Biochemist: A glutamate on a helix of our target, the UPF0102 protein SACS_1235 from Acetobacteraceae, faces the third heavy-chain loop of an antibody Fv.

The target is: MAYQAGKQAEDAAAEFLARQGYTPLARRLRTPCGEIDLLVANDEWLLAIEVKQRTTLSEARYALSPQQSQRLLRAFAFILETRPDWQRPNTRLDVLVIDKTGRIEQIEDALRLY

The starting Fv is: VH: QVQLVQSGAEVKKPGSSVKVSCKASGGAFSKYGINWVRQAPGQGLEWMGGILIIFDLTNYAQKFQGRVTITADKSTSTAYMELSSLRSEDTAVYYCARPGRFFTYPLSTLDVWGQGTTVTVSS VL: QSVLTQPPSASGTPGQRVTISCSGSSSNIGSLHVNWYQQLPGTAPKLLIYDNNKRPSGVPDRFSGSKSGTSASLAISGLQSEDEADYYCAAGDLVSLVQVFGGGIKLTVL

Numbering runs sequentially along each chain, with HC for heavy and LC for light. How is that glutamate held?

Structural biologist: All structures and binding changes here are predictions, not measurements. The glutamate, target E81, forms hydrogen bonds with CDR-H3, largely through the loop's backbone. In CDR-H2, HC F55 and L57 lie against the same helix around target L73, while LC L94 reaches target F78.

Biochemist: What happens with HC F55→V and HC F102→H together?

Structural biologist: Predicted binding is much weaker. HC F55 rests against target L73 and F76, while HC F102, in CDR-H3, only grazes target Q87. Valine may be too short for that hydrophobic patch, but the variant has no reliable pose, and neither swap can be blamed alone. The starting design remains the parent sequence, on which swaps are made.

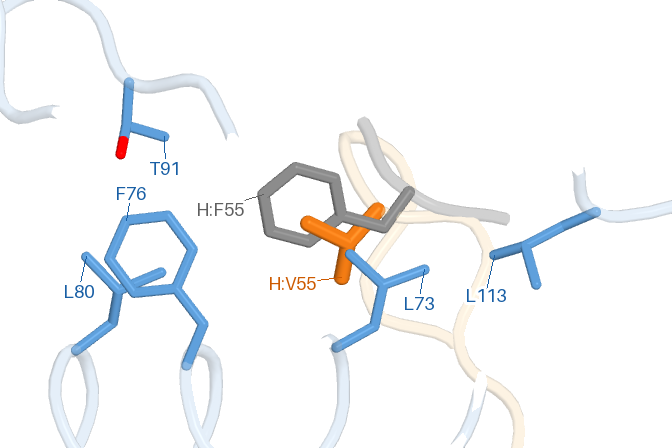
HC F55→V overlaid on the parent's pose, with the old side chain gray, the new one orange, and target residues including L73 and F76 blue. Here and below, any dashes link polar atoms that lie close in one sampled model; the text counts only contacts that most of the models share.

Biochemist: And HC F102→I alone?

Structural biologist: It comes out behind in the prediction. Isoleucine trades the glancing contact with target Q87 for packing against target P89, and HC K31 gains a hydrogen bond to target N90. However, HC S108 loses one to target E81, which may outweigh those gains.

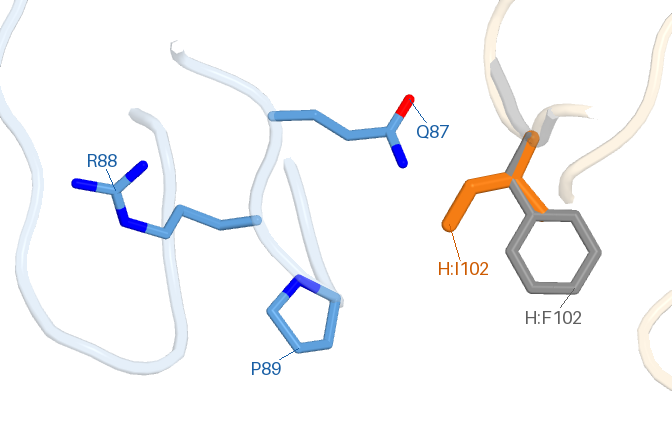
HC F102→I beside target Q87, R88 and P89.

Biochemist: How about HC F103→W with HC L107→R, both in CDR-H3?

Structural biologist: That pair is predicted to be severely damaging. In the parent sequence, HC F103 nestles against target L80, P89, N90 and T91. HC L107 touches target F78 and E81, and its backbone hydrogen-bonds to the glutamate. The new contacts are uncertain; either the larger ring or a charge replacing leucine could spoil the fit.

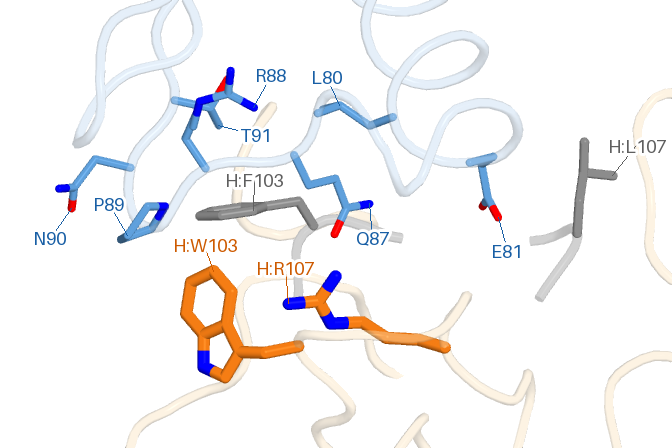
HC F103→W and HC L107→R overlaid on the parent's pose, near target L80, E81, P89 and T91.

Biochemist: What does HC L107→Y do?

Structural biologist: It falls far behind in the prediction, with no dependable placement on the target. The space leucine occupies beside target F78 and E81 may not suit a bulky, rigid ring.

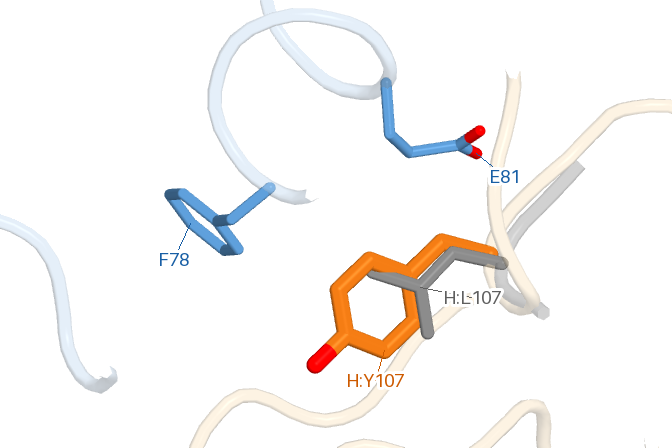
HC L107→Y with target F78 and E81.

Biochemist: Suppose HC F55→Y comes with LC L32→I, in CDR-L1?

Structural biologist: Predicted binding is far weaker. Tyrosine would bring a polar hydroxyl toward the greasy target L73 and F76, a plausible cost. LC L32 only brushes target T82, but its swap could contribute too, and the variant's contacts are unresolved.

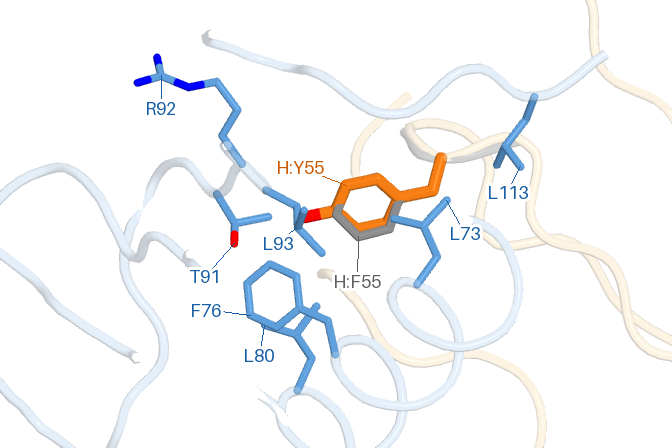
HC F55→Y overlaid on the parent's pose, near target L73, F76, L80 and T91.

Biochemist: And LC L97→F, in CDR-L3?

Structural biologist: This swap is predicted to be highly damaging. The leucine sits against C33 in a target loop. Phenylalanine is also hydrophobic, so I suspect size or shape, though no trustworthy pose confirms it.

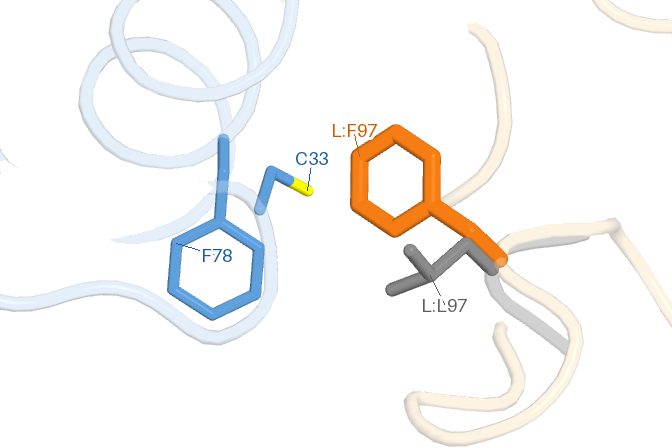
LC L97→F overlaid on the parent's pose, beside target C33 and F78.

Biochemist: What about HC F55→Y paired with HC F103→L?

Structural biologist: The variant comes out far behind in the prediction. Both phenylalanines normally pack against the target; here one gains a hydroxyl and the other gives up its flat ring. Either could disturb the packing, and the complex is too uncertain to say which.

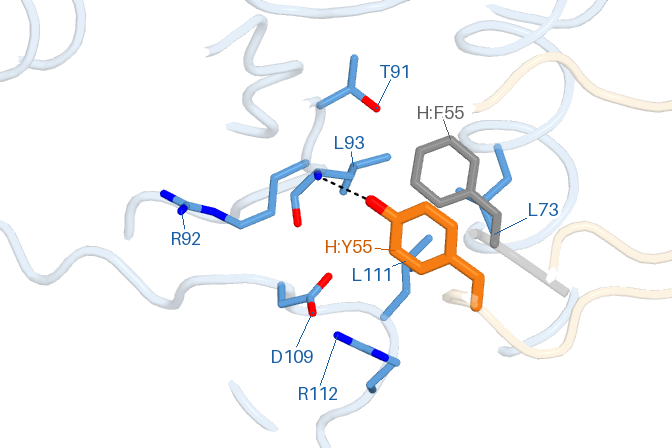
HC F55→Y among target residues including L73, T91, R92 and L93.

Biochemist: How does HC P106→R fare, in CDR-H3?

Structural biologist: Predicted binding is much weaker. The proline lies against target E81, so arginine might seem to offer a salt bridge, yet no convincing pose emerges. Perhaps the long, charged side chain disrupts a loop that already supplies the glutamate's hydrogen bonds.

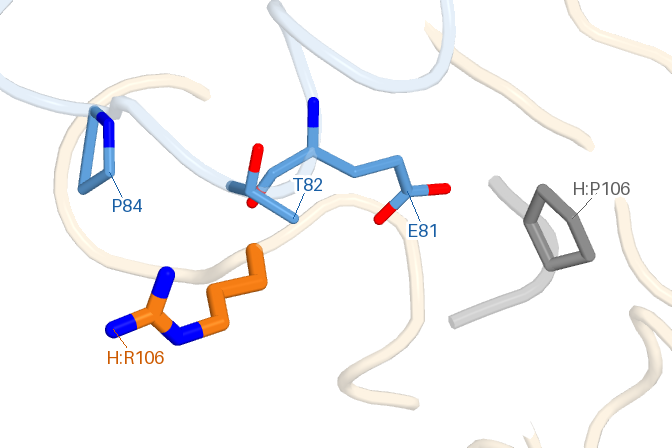
HC P106→R overlaid on the parent's pose, with target E81, T82 and P84.

Biochemist: And HC D56→N, in CDR-H2?

Structural biologist: It is predicted to be tolerated, with essentially no change. Neither residue makes a lasting target contact, which may be why removing the charge matters little. The parent sequence is still the starting design.

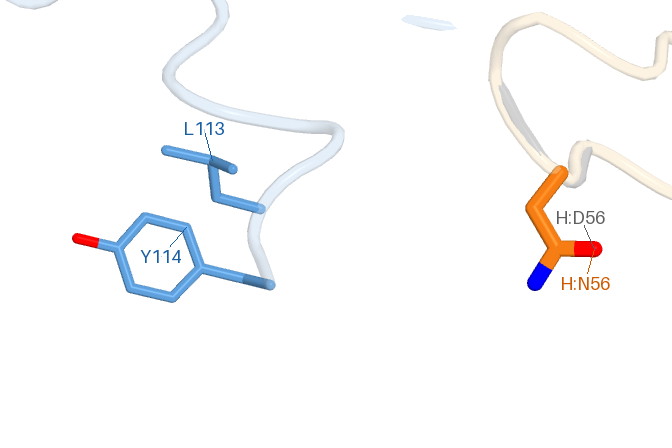
HC D56→N with target L113 and Y114.

Biochemist: What if HC F102→I is combined with HC T109→P, further along CDR-H3?

Structural biologist: The combination comes out ahead in the prediction and becomes the parent sequence. HC I102 packs against target Q87 and P89, where phenylalanine merely skimmed Q87. HC position 109 has no steady target contact before or after. Framework HC K74 also ends up near target R112, a potentially repulsive pairing.

Since the isoleucine alone falls behind, the proline appears to tip the balance in this pair. It might shape the loop, but direct contacts don't explain its effect.

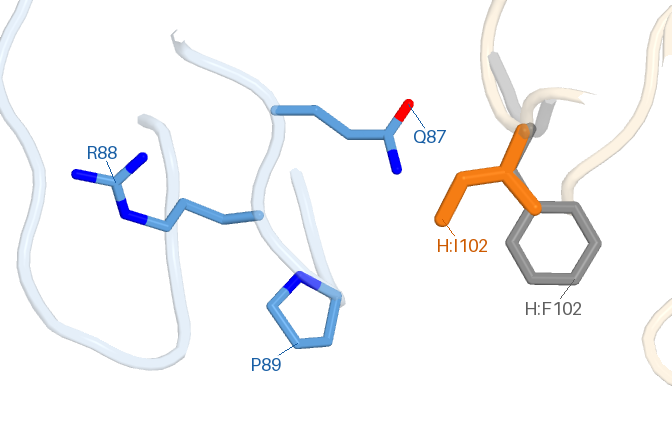
HC F102→I alongside target Q87, R88 and P89.

Biochemist: On that parent sequence, what does HC L107→Y do?

Structural biologist: Again, predicted binding is far weaker. This time tyrosine keeps leucine's packing against target F78 and E81, plus the backbone hydrogen bond to E81. The contacts therefore leave the loss unexplained, though both backgrounds favor leucine.

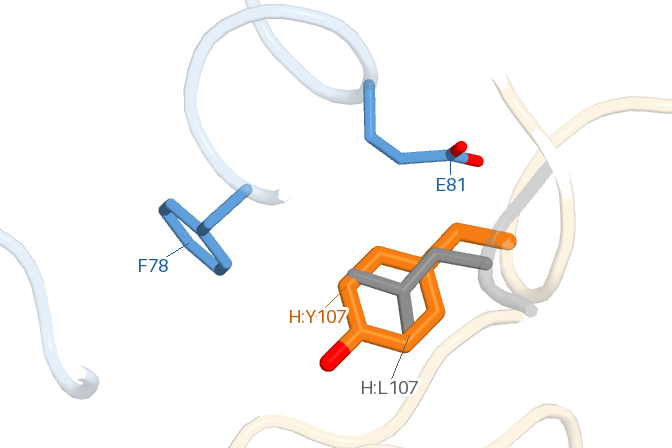
HC L107→Y next to target F78 and E81.

Biochemist: What about HC R101→K with HC I102→K?

Structural biologist: Together they are predicted to be very damaging. HC R101 hydrogen-bonds to the backbone of target E81 and leans on target P84. Lysine keeps the charge but lacks arginine's flat hydrogen-bonding group, while the other lysine would put charge where HC I102 meets target Q87 and P89. Either might matter, and the variant cannot be placed reliably.

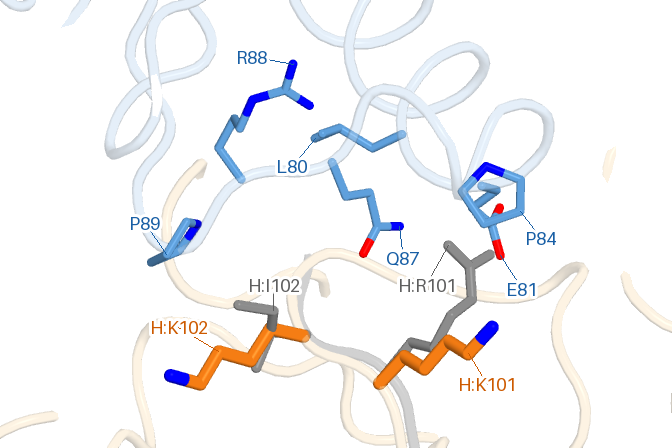
HC R101→K and HC I102→K near target E81, P84, Q87 and P89.

Biochemist: And HC P106→L?

Structural biologist: Predicted binding is stronger, and the swap joins the parent sequence. By this stage the proline makes only a faint contact with target E81; leucine packs against it and adds a backbone hydrogen bond. Proline lacks a backbone NH, so replacing it plausibly supplies a donor for the carboxylate. Arginine has that NH too, however, so the side chain or the intervening loop swaps probably also matter.

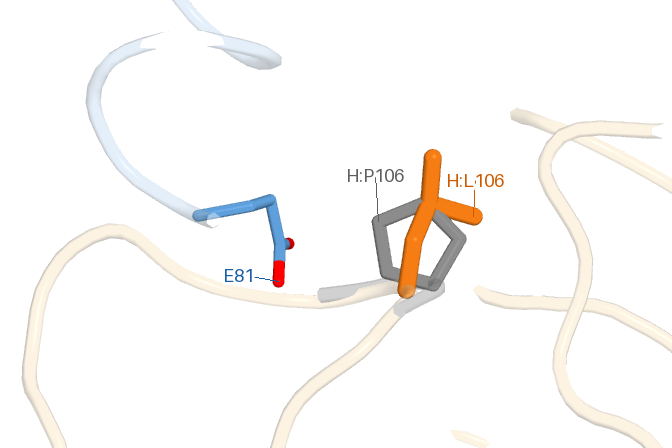
HC P106→L beside target E81.

Biochemist: How does LC H33→K fare, in CDR-L1?

Structural biologist: It comes out about level in the prediction and is not kept. Neither histidine nor lysine steadily touches the target, so the added charge seems to find no partner.

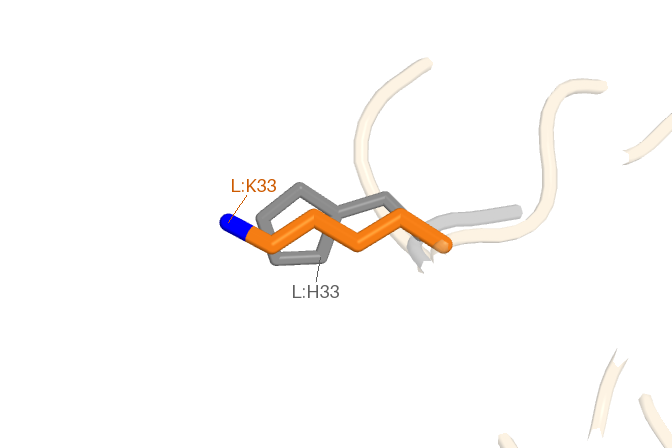
LC H33→K, with no target residue close enough to draw.

Biochemist: And LC H33→K together with HC P109→V?

Structural biologist: Predicted binding is about the same, so the parent sequence stands. Neither position holds a target contact before or after, although HC R101 gains a hydrogen bond to target Q87. Apparently proline is not essential at HC 109 in this background.

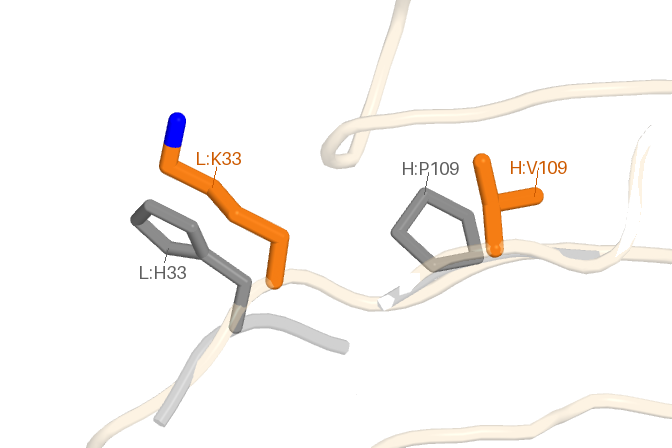
HC P109→V and LC H33→K, with no target residue near enough to show.

Biochemist: What comes of HC L106→I with LC L94→F, in CDR-L3?

Structural biologist: The pair is predicted to be tolerated, with no clear gain, and is not carried forward. HC I106 retains the backbone hydrogen bond to target E81 but loses the packing, which HC Y105 picks up. LC F94 keeps the contact with target F78 and also reaches target P32. Meanwhile, HC N59 gains a hydrogen bond to target R74, and LC L97 loses the contact it now has with target F78. These changes may roughly cancel.

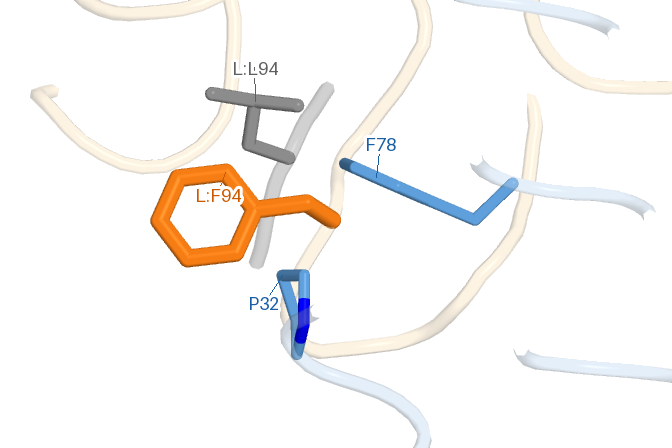
LC L94→F with target P32 and F78.

Biochemist: What about HC L57→Y, in CDR-H2?

Structural biologist: It lands far behind the parent sequence in the prediction. Leucine fits against target L73 and R74. A longer, rigid tyrosine may crowd the helix, though there is no credible pose to check that against.

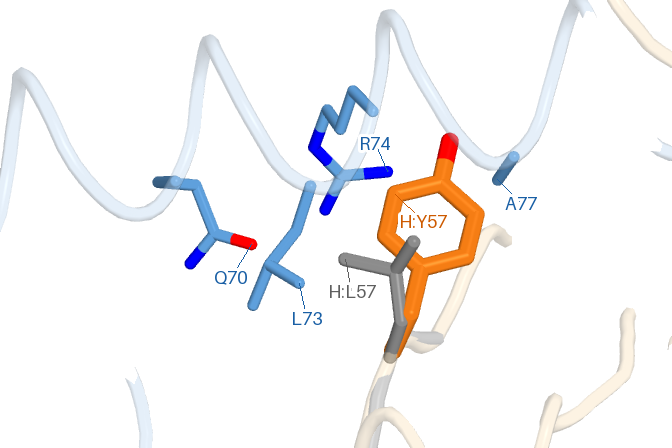
HC L57→Y overlaid on the parent's pose, near target Q70, L73, R74 and A77.

Biochemist: Which design is best overall?

Structural biologist: The one carrying HC F102→I, HC P106→L and HC T109→P. Its predicted binding is far stronger than the starting design's, and its interface is modelled with confidence.

Its sequence is: VH: QVQLVQSGAEVKKPGSSVKVSCKASGGAFSKYGINWVRQAPGQGLEWMGGILIIFDLTNYAQKFQGRVTITADKSTSTAYMELSSLRSEDTAVYYCARPGRIFTYLLSPLDVWGQGTTVTVSS VL: QSVLTQPPSASGTPGQRVTISCSGSSSNIGSLHVNWYQQLPGTAPKLLIYDNNKRPSGVPDRFSGSKSGTSASLAISGLQSEDEADYYCAAGDLVSLVQVFGGGIKLTVL

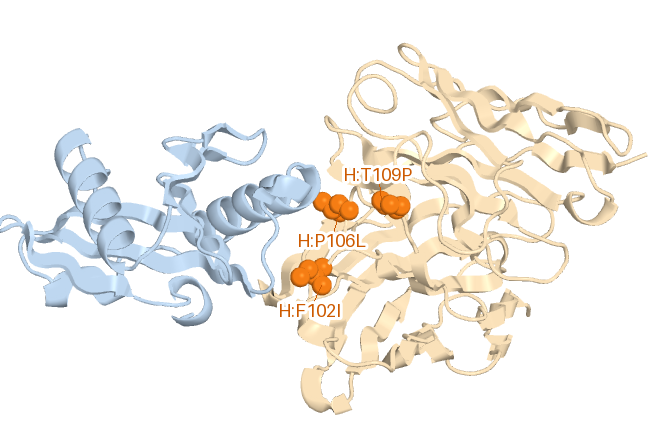
The whole final complex, with the target pale blue, the binder pale orange, and side chains that differ from the start as orange spheres.

Biochemist: So what does this target want from a binder?

Structural biologist: The predictions favor a CDR-H3 that cradles target E81, with hydrogen bonds from the backbone of HC 105 to 107 and from HC S108. They favor leucine at HC 107 and an aliphatic residue at HC 106. HC I102 covers target Q87 and P89, but its advantage appears only alongside a change at HC 109.

Around that core, the best design keeps HC R101 against the target backbone, HC F55 and F103 as flat packing surfaces, and leucines at HC 57 and LC 97. The case for that arginine and those phenylalanines is less direct, since they change only in paired swaps.

The predictions argue against aromatic replacements for the leucines at HC 57, HC 107 and LC 97, and give no support to adding arginine beside target E81. That glutamate seems better served by backbone hydrogen bonds with modest hydrophobic side chains around it.